# Reading a minibinder interface on a peroxiredoxin

An aspartate in a loop of the target holds its negative charge up to a lysine and an arginine of the starting binder. The target is a glutathione-dependent peroxiredoxin from Halothiobacillaceae, and the binder is a 93-residue miniprotein.

Target sequence: MIQVQDRLPEATLHCRGPQGLDGCSIGELTADQRIVLFAVPGAFTPTCSDKHVPGFLALNEEIRARGIDEIVCVSVNDPFVMKFWAEHLGVGGAIRFLSDGNGMFTRSIGMERDMSGGAMGMRSKRYAMIVSDGQVEWLGVDESGLQNASAESVLAALS

Starting binder: SAVARKMALLNKINYAFNLYAYEEALSPPQKEAFKALKKFKRLLREPKKFSKEEIEEMEREFRSKARDLLRDSKNNKHPHLIELKRLVRQFLQ

Predicted starting complex, target first:
Amino acid sequence: MIQVQDRLPEATLHCRGPQGLDGCSIGELTADQRIVLFAVPGAFTPTCSDKHVPGFLALNEEIRARGIDEIVCVSVNDPFVMKFWAEHLGVGGAIRFLSDGNGMFTRSIGMERDMSGGAMGMRSKRYAMIVSDGQVEWLGVDESGLQNASAESVLAALS
Amino acid sequence: SAVARKMALLNKINYAFNLYAYEEALSPPQKEAFKALKKFKRLLREPKKFSKEEIEEMEREFRSKARDLLRDSKNNKHPHLIELKRLVRQFLQ
């Protein structure tokens, strides 16, 4: 599992861009900036939609004011699901939604979660990280519920 | 402080860039300006790691790329690009 001070492995996340499928490499995403990257077990699911993303929306300006250039949500869902979920939540430009649809980034950092019991297949754990120029500065992981990966925990780590 | 005020405006420019980039593909001048913005902000955040001259040189480069962006985007009326251009003009002033 990825740890604080590790460099993120190279991978490509995806979204629906103006010309169809766009790729965003971890290098492009993290170079020369300090970001928050948080992951949810699944788009449209209750905790993710009702608490996790709304927490990052509510604290967005305050997190950015503490030196965060971009806030990114990642899920093991396809890019179409991620696009419509972002629209459903009305995030606008406050949070960048990126797809790890093939689970390759999630596997490469050791954050896989087997959710077959809920008919969701292989997904990710709930986590949040602060990444500076490709290096993990801070990491919060929730094996269940929402606490360590919350926007409140991220904000506390930035204080 | 003067650095804090400069960083505040650069953060607003960055946010406007994000909003536009999420909806439109960036042109080459827009990409170069965005890359220069990120580097400049990084140097400003780490003043003990970078000399005063390095920071000033990066500011000159960002200002140059920002002017290229304004020329490239002169007639583009996308709402997020209009706001980006306004903030860039404010910085260049």

Every structure and every effect on binding here comes from a computer prediction, and none is measured.

That aspartate is target D69, and its salt-bridge partners are K41 and R45 on binder helix 2. On the same helix, R42 pairs with target D32 and D133. From helix 1, Y15 rests against target R64, L19 against target G93, and Y22 hydrogen-bonds to target E70.

Each variant makes one swap in the parent sequence, meaning the best binder so far.

## 1. Y22W

What happens when the tyrosine at binder position 22 becomes a larger aromatic, tryptophan?

Result: The swap is strongly disfavored by the calculation. Y22 hydrogen-bonds to target E70 while lying against G93 and R96, whereas the tryptophan variant cannot be placed reliably on the target. The indole is bulkier and lacks the hydroxyl, and either difference may matter.

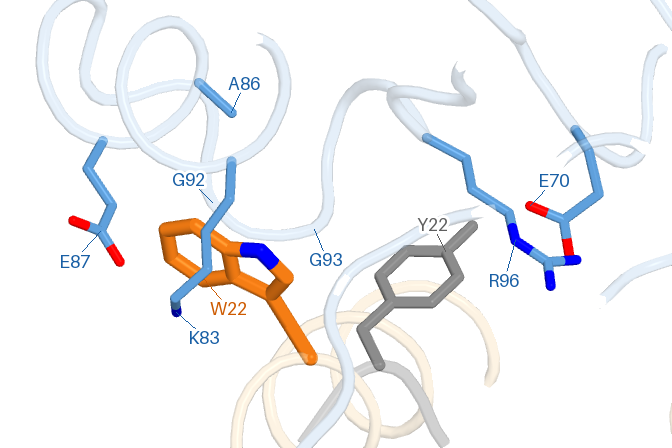
Y22W, with the old side chain in gray, the new one in orange and target residues, including E70, G93 and R96, in blue. Throughout, dashed lines are the polar contacts of just the one model drawn; the text goes by what most predictions agree on, which may be fewer bonds.

## 2. A25P

How does a binder loop respond to proline in place of A25?

Result: The predicted effect is positive, and A25P joins the parent sequence. A glancing contact shifts from target P18 to Q19, and binder K39 stops leaning on target D32. These changes hardly explain the gain, though proline may steady the loop by restricting its backbone.

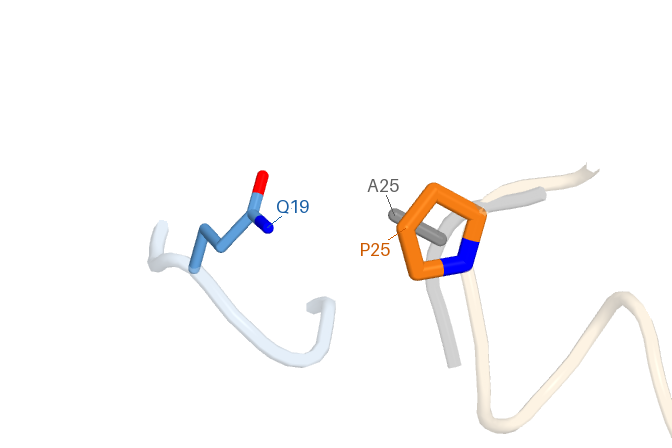
A25P beside target Q19.

## 3. L19K

What if L19 on helix 1 trades its hydrophobic branch for a charged lysine?

Result: The calculation favors this swap, so it is carried forward. Lysine lies against target G93 as leucine does, and binder Y15 picks up a contact with target A94. Its hydrocarbon stem may preserve the packing while its charged tip is more at home in water.

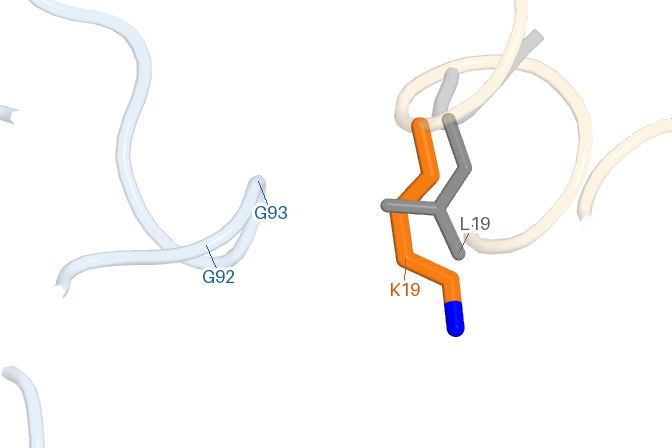
L19K near target G92 and G93.

## 4. E24D

Does it matter if the binder's loop glutamate, E24, is shortened to aspartate?

Result: The predicted effect is negative, and E24 stays. Glutamate only grazes target P18, and aspartate makes no lasting contact. So faint an interaction is a weak explanation, and altered loop geometry may contribute.

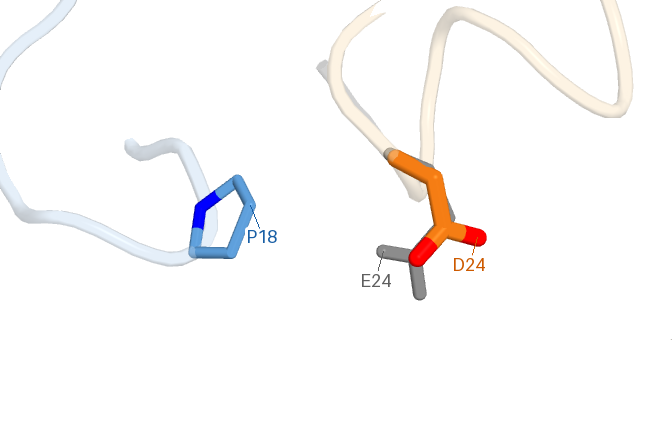
E24D with target P18.

## 5. Y22F

What follows when phenylalanine keeps the ring of binder Y22 without its hydroxyl?

Result: This variant is disfavored by the calculation, though less than the tryptophan one. The ring lies against target G92 and G93 but gives up the hydrogen bond to E70 and the contact with R96. A new hydrogen bond from binder N14 to the target's D69 backbone apparently fails to compensate.

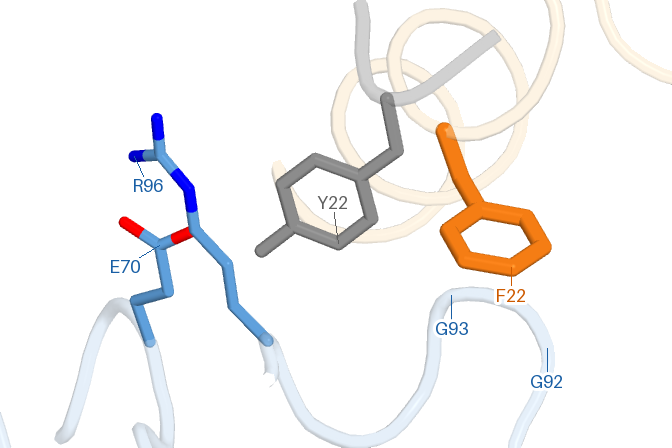
Y22F among target E70, G92, G93 and R96.

## 6. K52P

What does proline do in place of K52, on binder helix 3?

Result: The predicted effect is roughly neutral, and the parent sequence keeps K52. Neither residue is in sustained contact with the target, which fits the lack of response.

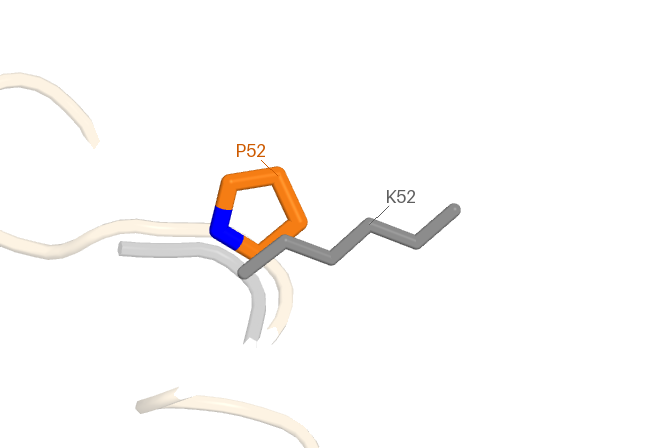
K52P, with no target residue near enough to show.

## 7. R42N

How does a short, neutral asparagine compare with R42 on helix 2?

Result: The calculation disfavors it. Arginine rests on target D32 and forms salt bridges with D32 and D133, while asparagine merely brushes D32. It probably lacks both the reach and the charge that this acidic patch calls for.

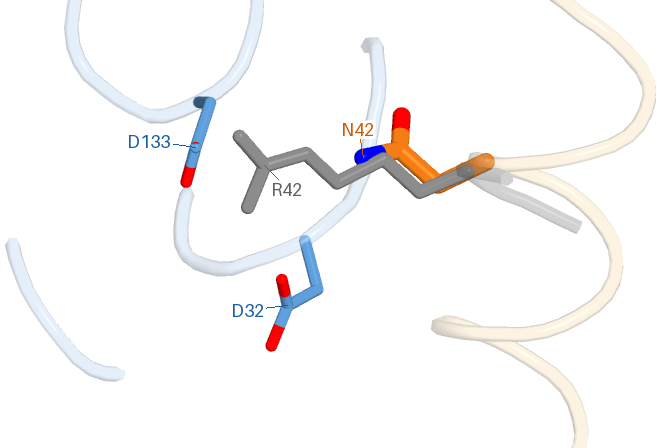
R42N with target D32 and D133.

## 8. R45A

One turn along helix 2, what happens if R45 becomes alanine?

Result: The predicted effect is large and negative. A methyl group cannot replace arginine's salt bridge to target D69, and the variant has no dependable predicted position on the target. Binder K41 alone seems insufficient to hold that aspartate.

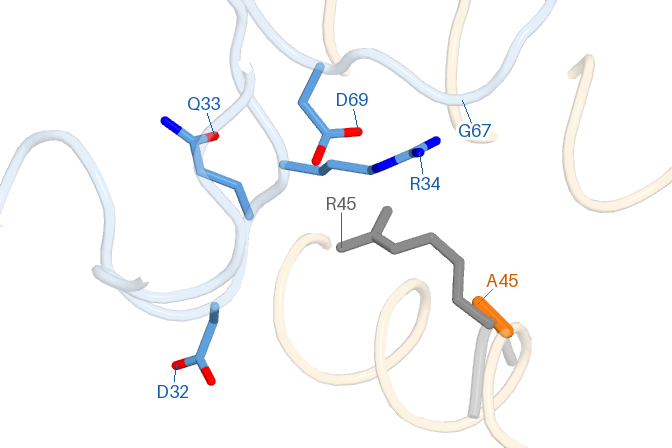
R45A overlaid on the pose of the parent sequence, with target residues including D32, Q33 and D69.

## 9. Y22T

Threonine offers a hydroxyl on a small, branched side chain, so how does it fare at binder position 22?

Result: It is strongly disfavored by the calculation. Threonine only skims target P18 and G93, losing tyrosine's hold on E70 and R96. Together with the other swaps here, this suggests that the site suits a ring of tyrosine's size that carries a hydroxyl out to E70.

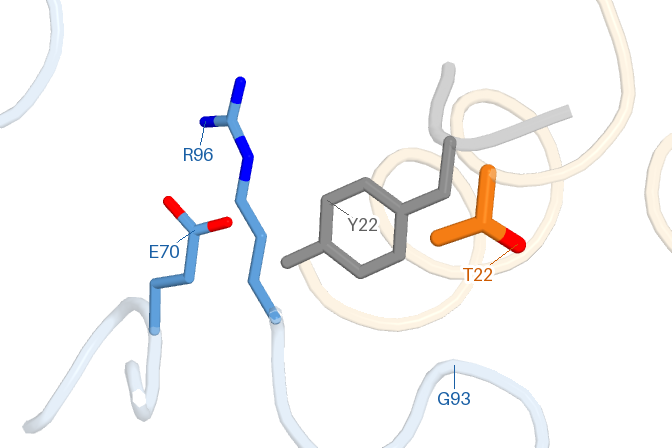
Y22T with target E70, G93 and R96.

## 10. N18W

What comes of placing tryptophan at N18 on helix 1?

Result: A strongly negative predicted effect leaves N18 in place. Asparagine hydrogen-bonds to the backbone of target D69, and with tryptophan no trustworthy arrangement of the complex emerges. The large ring may crowd a spot where the chains approach closely.

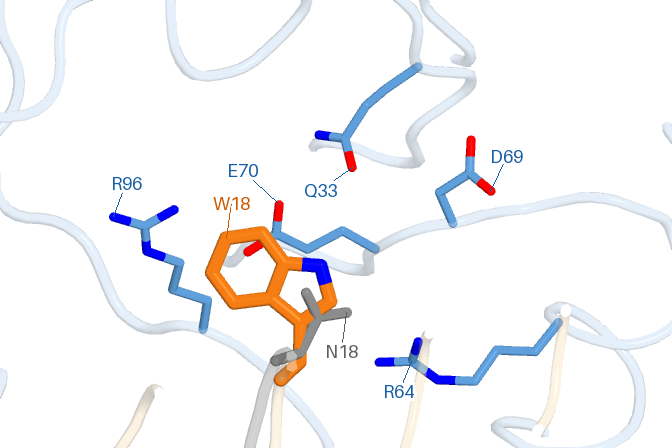
N18W with target residues including R64, D69 and E70.

## 11. P47G

What if a rigid proline in a binder loop, P47, becomes a flexible glycine?

Result: The calculation is essentially indifferent, and P47 is retained. Neither residue engages the target consistently, and stiffness at this position appears to matter little.

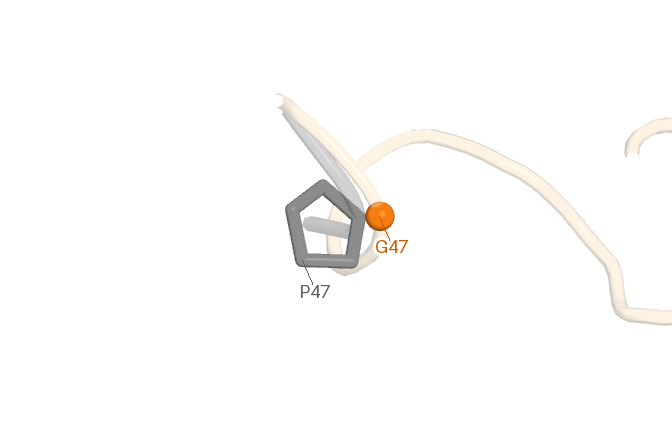
P47G, with no target residue within drawing range.

## 12. R45K

How does lysine, which keeps the positive charge, compare with arginine at binder position 45?

Result: The swap is heavily disfavored by the calculation. Arginine pairs with target D69, but lysine, like alanine, leaves the binder's placement uncertain. Charge alone therefore seems insufficient, and arginine's longer reach or its flat, hydrogen-bonding guanidinium group may be what counts.

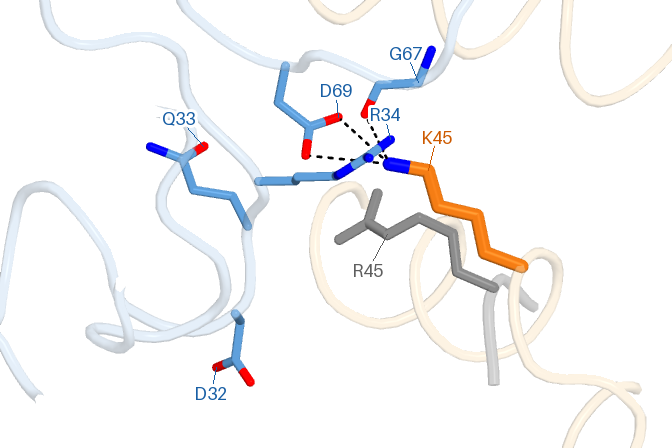
R45K with target residues including R34, G67 and D69.

## 13. Y15Q

What happens when the aromatic Y15 on helix 1 becomes a polar glutamine?

Result: The predicted effect is negative. Tyrosine lies against target R64 and A94, whereas glutamine keeps only R64. A broad ring probably spans this surface better than a narrow, flexible chain.

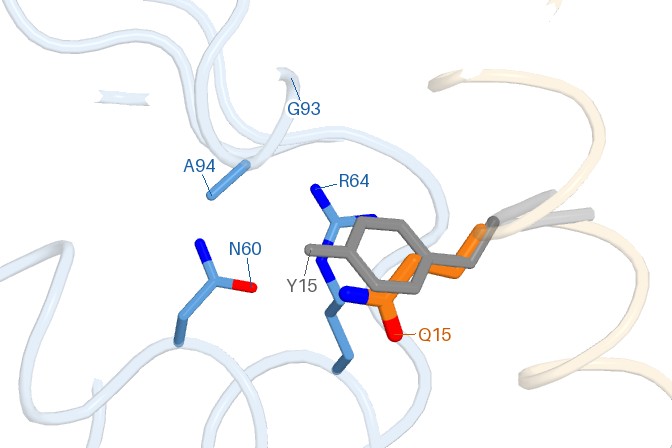
Y15Q with target N60, R64, G93 and A94.

## 14. N14H

How does histidine fare in place of N14, next door on helix 1?

Result: It is favored by the calculation and enters the parent sequence. Asparagine scarcely reaches target D69, while histidine settles against it and hydrogen-bonds to target Q33. The imidazole seems to supply both a packing surface and a well-placed polar atom.

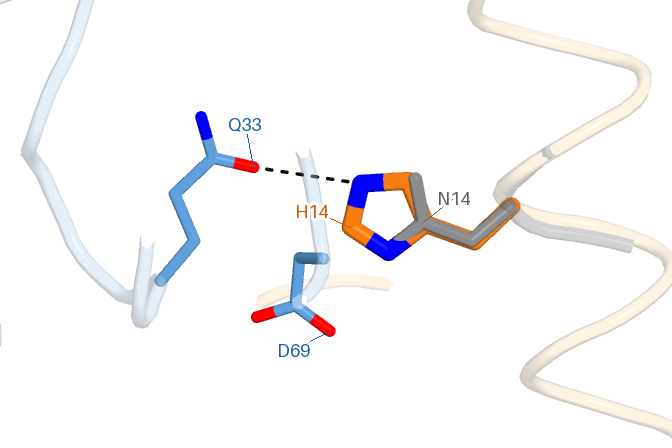
N14H beside target Q33 and D69.

## 15. N18Q

What if binder N18 keeps its amide but grows by one carbon, to glutamine?

Result: The calculation disfavors the swap, so N18 remains. Glutamine preserves the hydrogen bond to the target's D69 backbone, adds another to R64 and leans on E70. However, binder Y22 loses its own packing against E70 in the process, so the added contacts may come at a neighbor's expense.

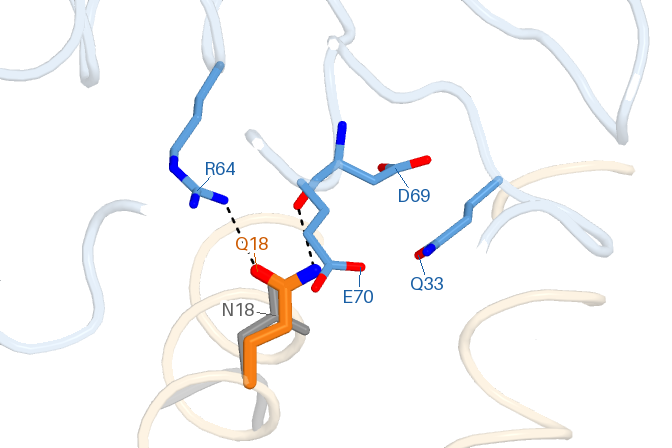
N18Q among target Q33, R64, D69 and E70.

## The resulting design

The best design carries A25P, L19K and N14H. The calculation strongly favors it over the start and models its interface with confidence.

Final binder: SAVARKMALLNKIHYAFNKYAYEEPLSPPQKEAFKALKKFKRLLREPKKFSKEEIEEMEREFRSKARDLLRDSKNNKHPHLIELKRLVRQFLQ

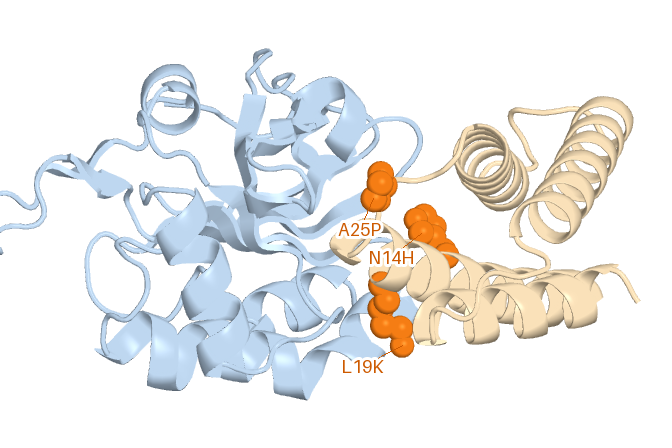
The whole final complex, with the target in pale blue, the binder in pale orange and the side chains from N14H, L19K and A25P as orange spheres.

## What does this target want from a binder?

On binder helix 2, the predictions favor long, positive side chains facing the target's acidic loops: R42 for D32 and D133, and R45, alongside K41, for D69. At position 45, even lysine is a poor substitute.

On helix 1, they favor tyrosine at 22 to join ring packing with a hydrogen bond to target E70, and a compact asparagine at 18 for the target's D69 backbone. Histidine at 14 reaches target Q33, tyrosine at 15 spans R64 and A94, and lysine at 19 covers G93. In the following binder loop, E24 and P25 are preferred despite their faint contacts.

The predictions argue against enlarging position 18, shortening either arginine, or giving up the ring or hydroxyl of Y22. Here, neither similar chemistry nor extra contacts guarantee better predicted binding.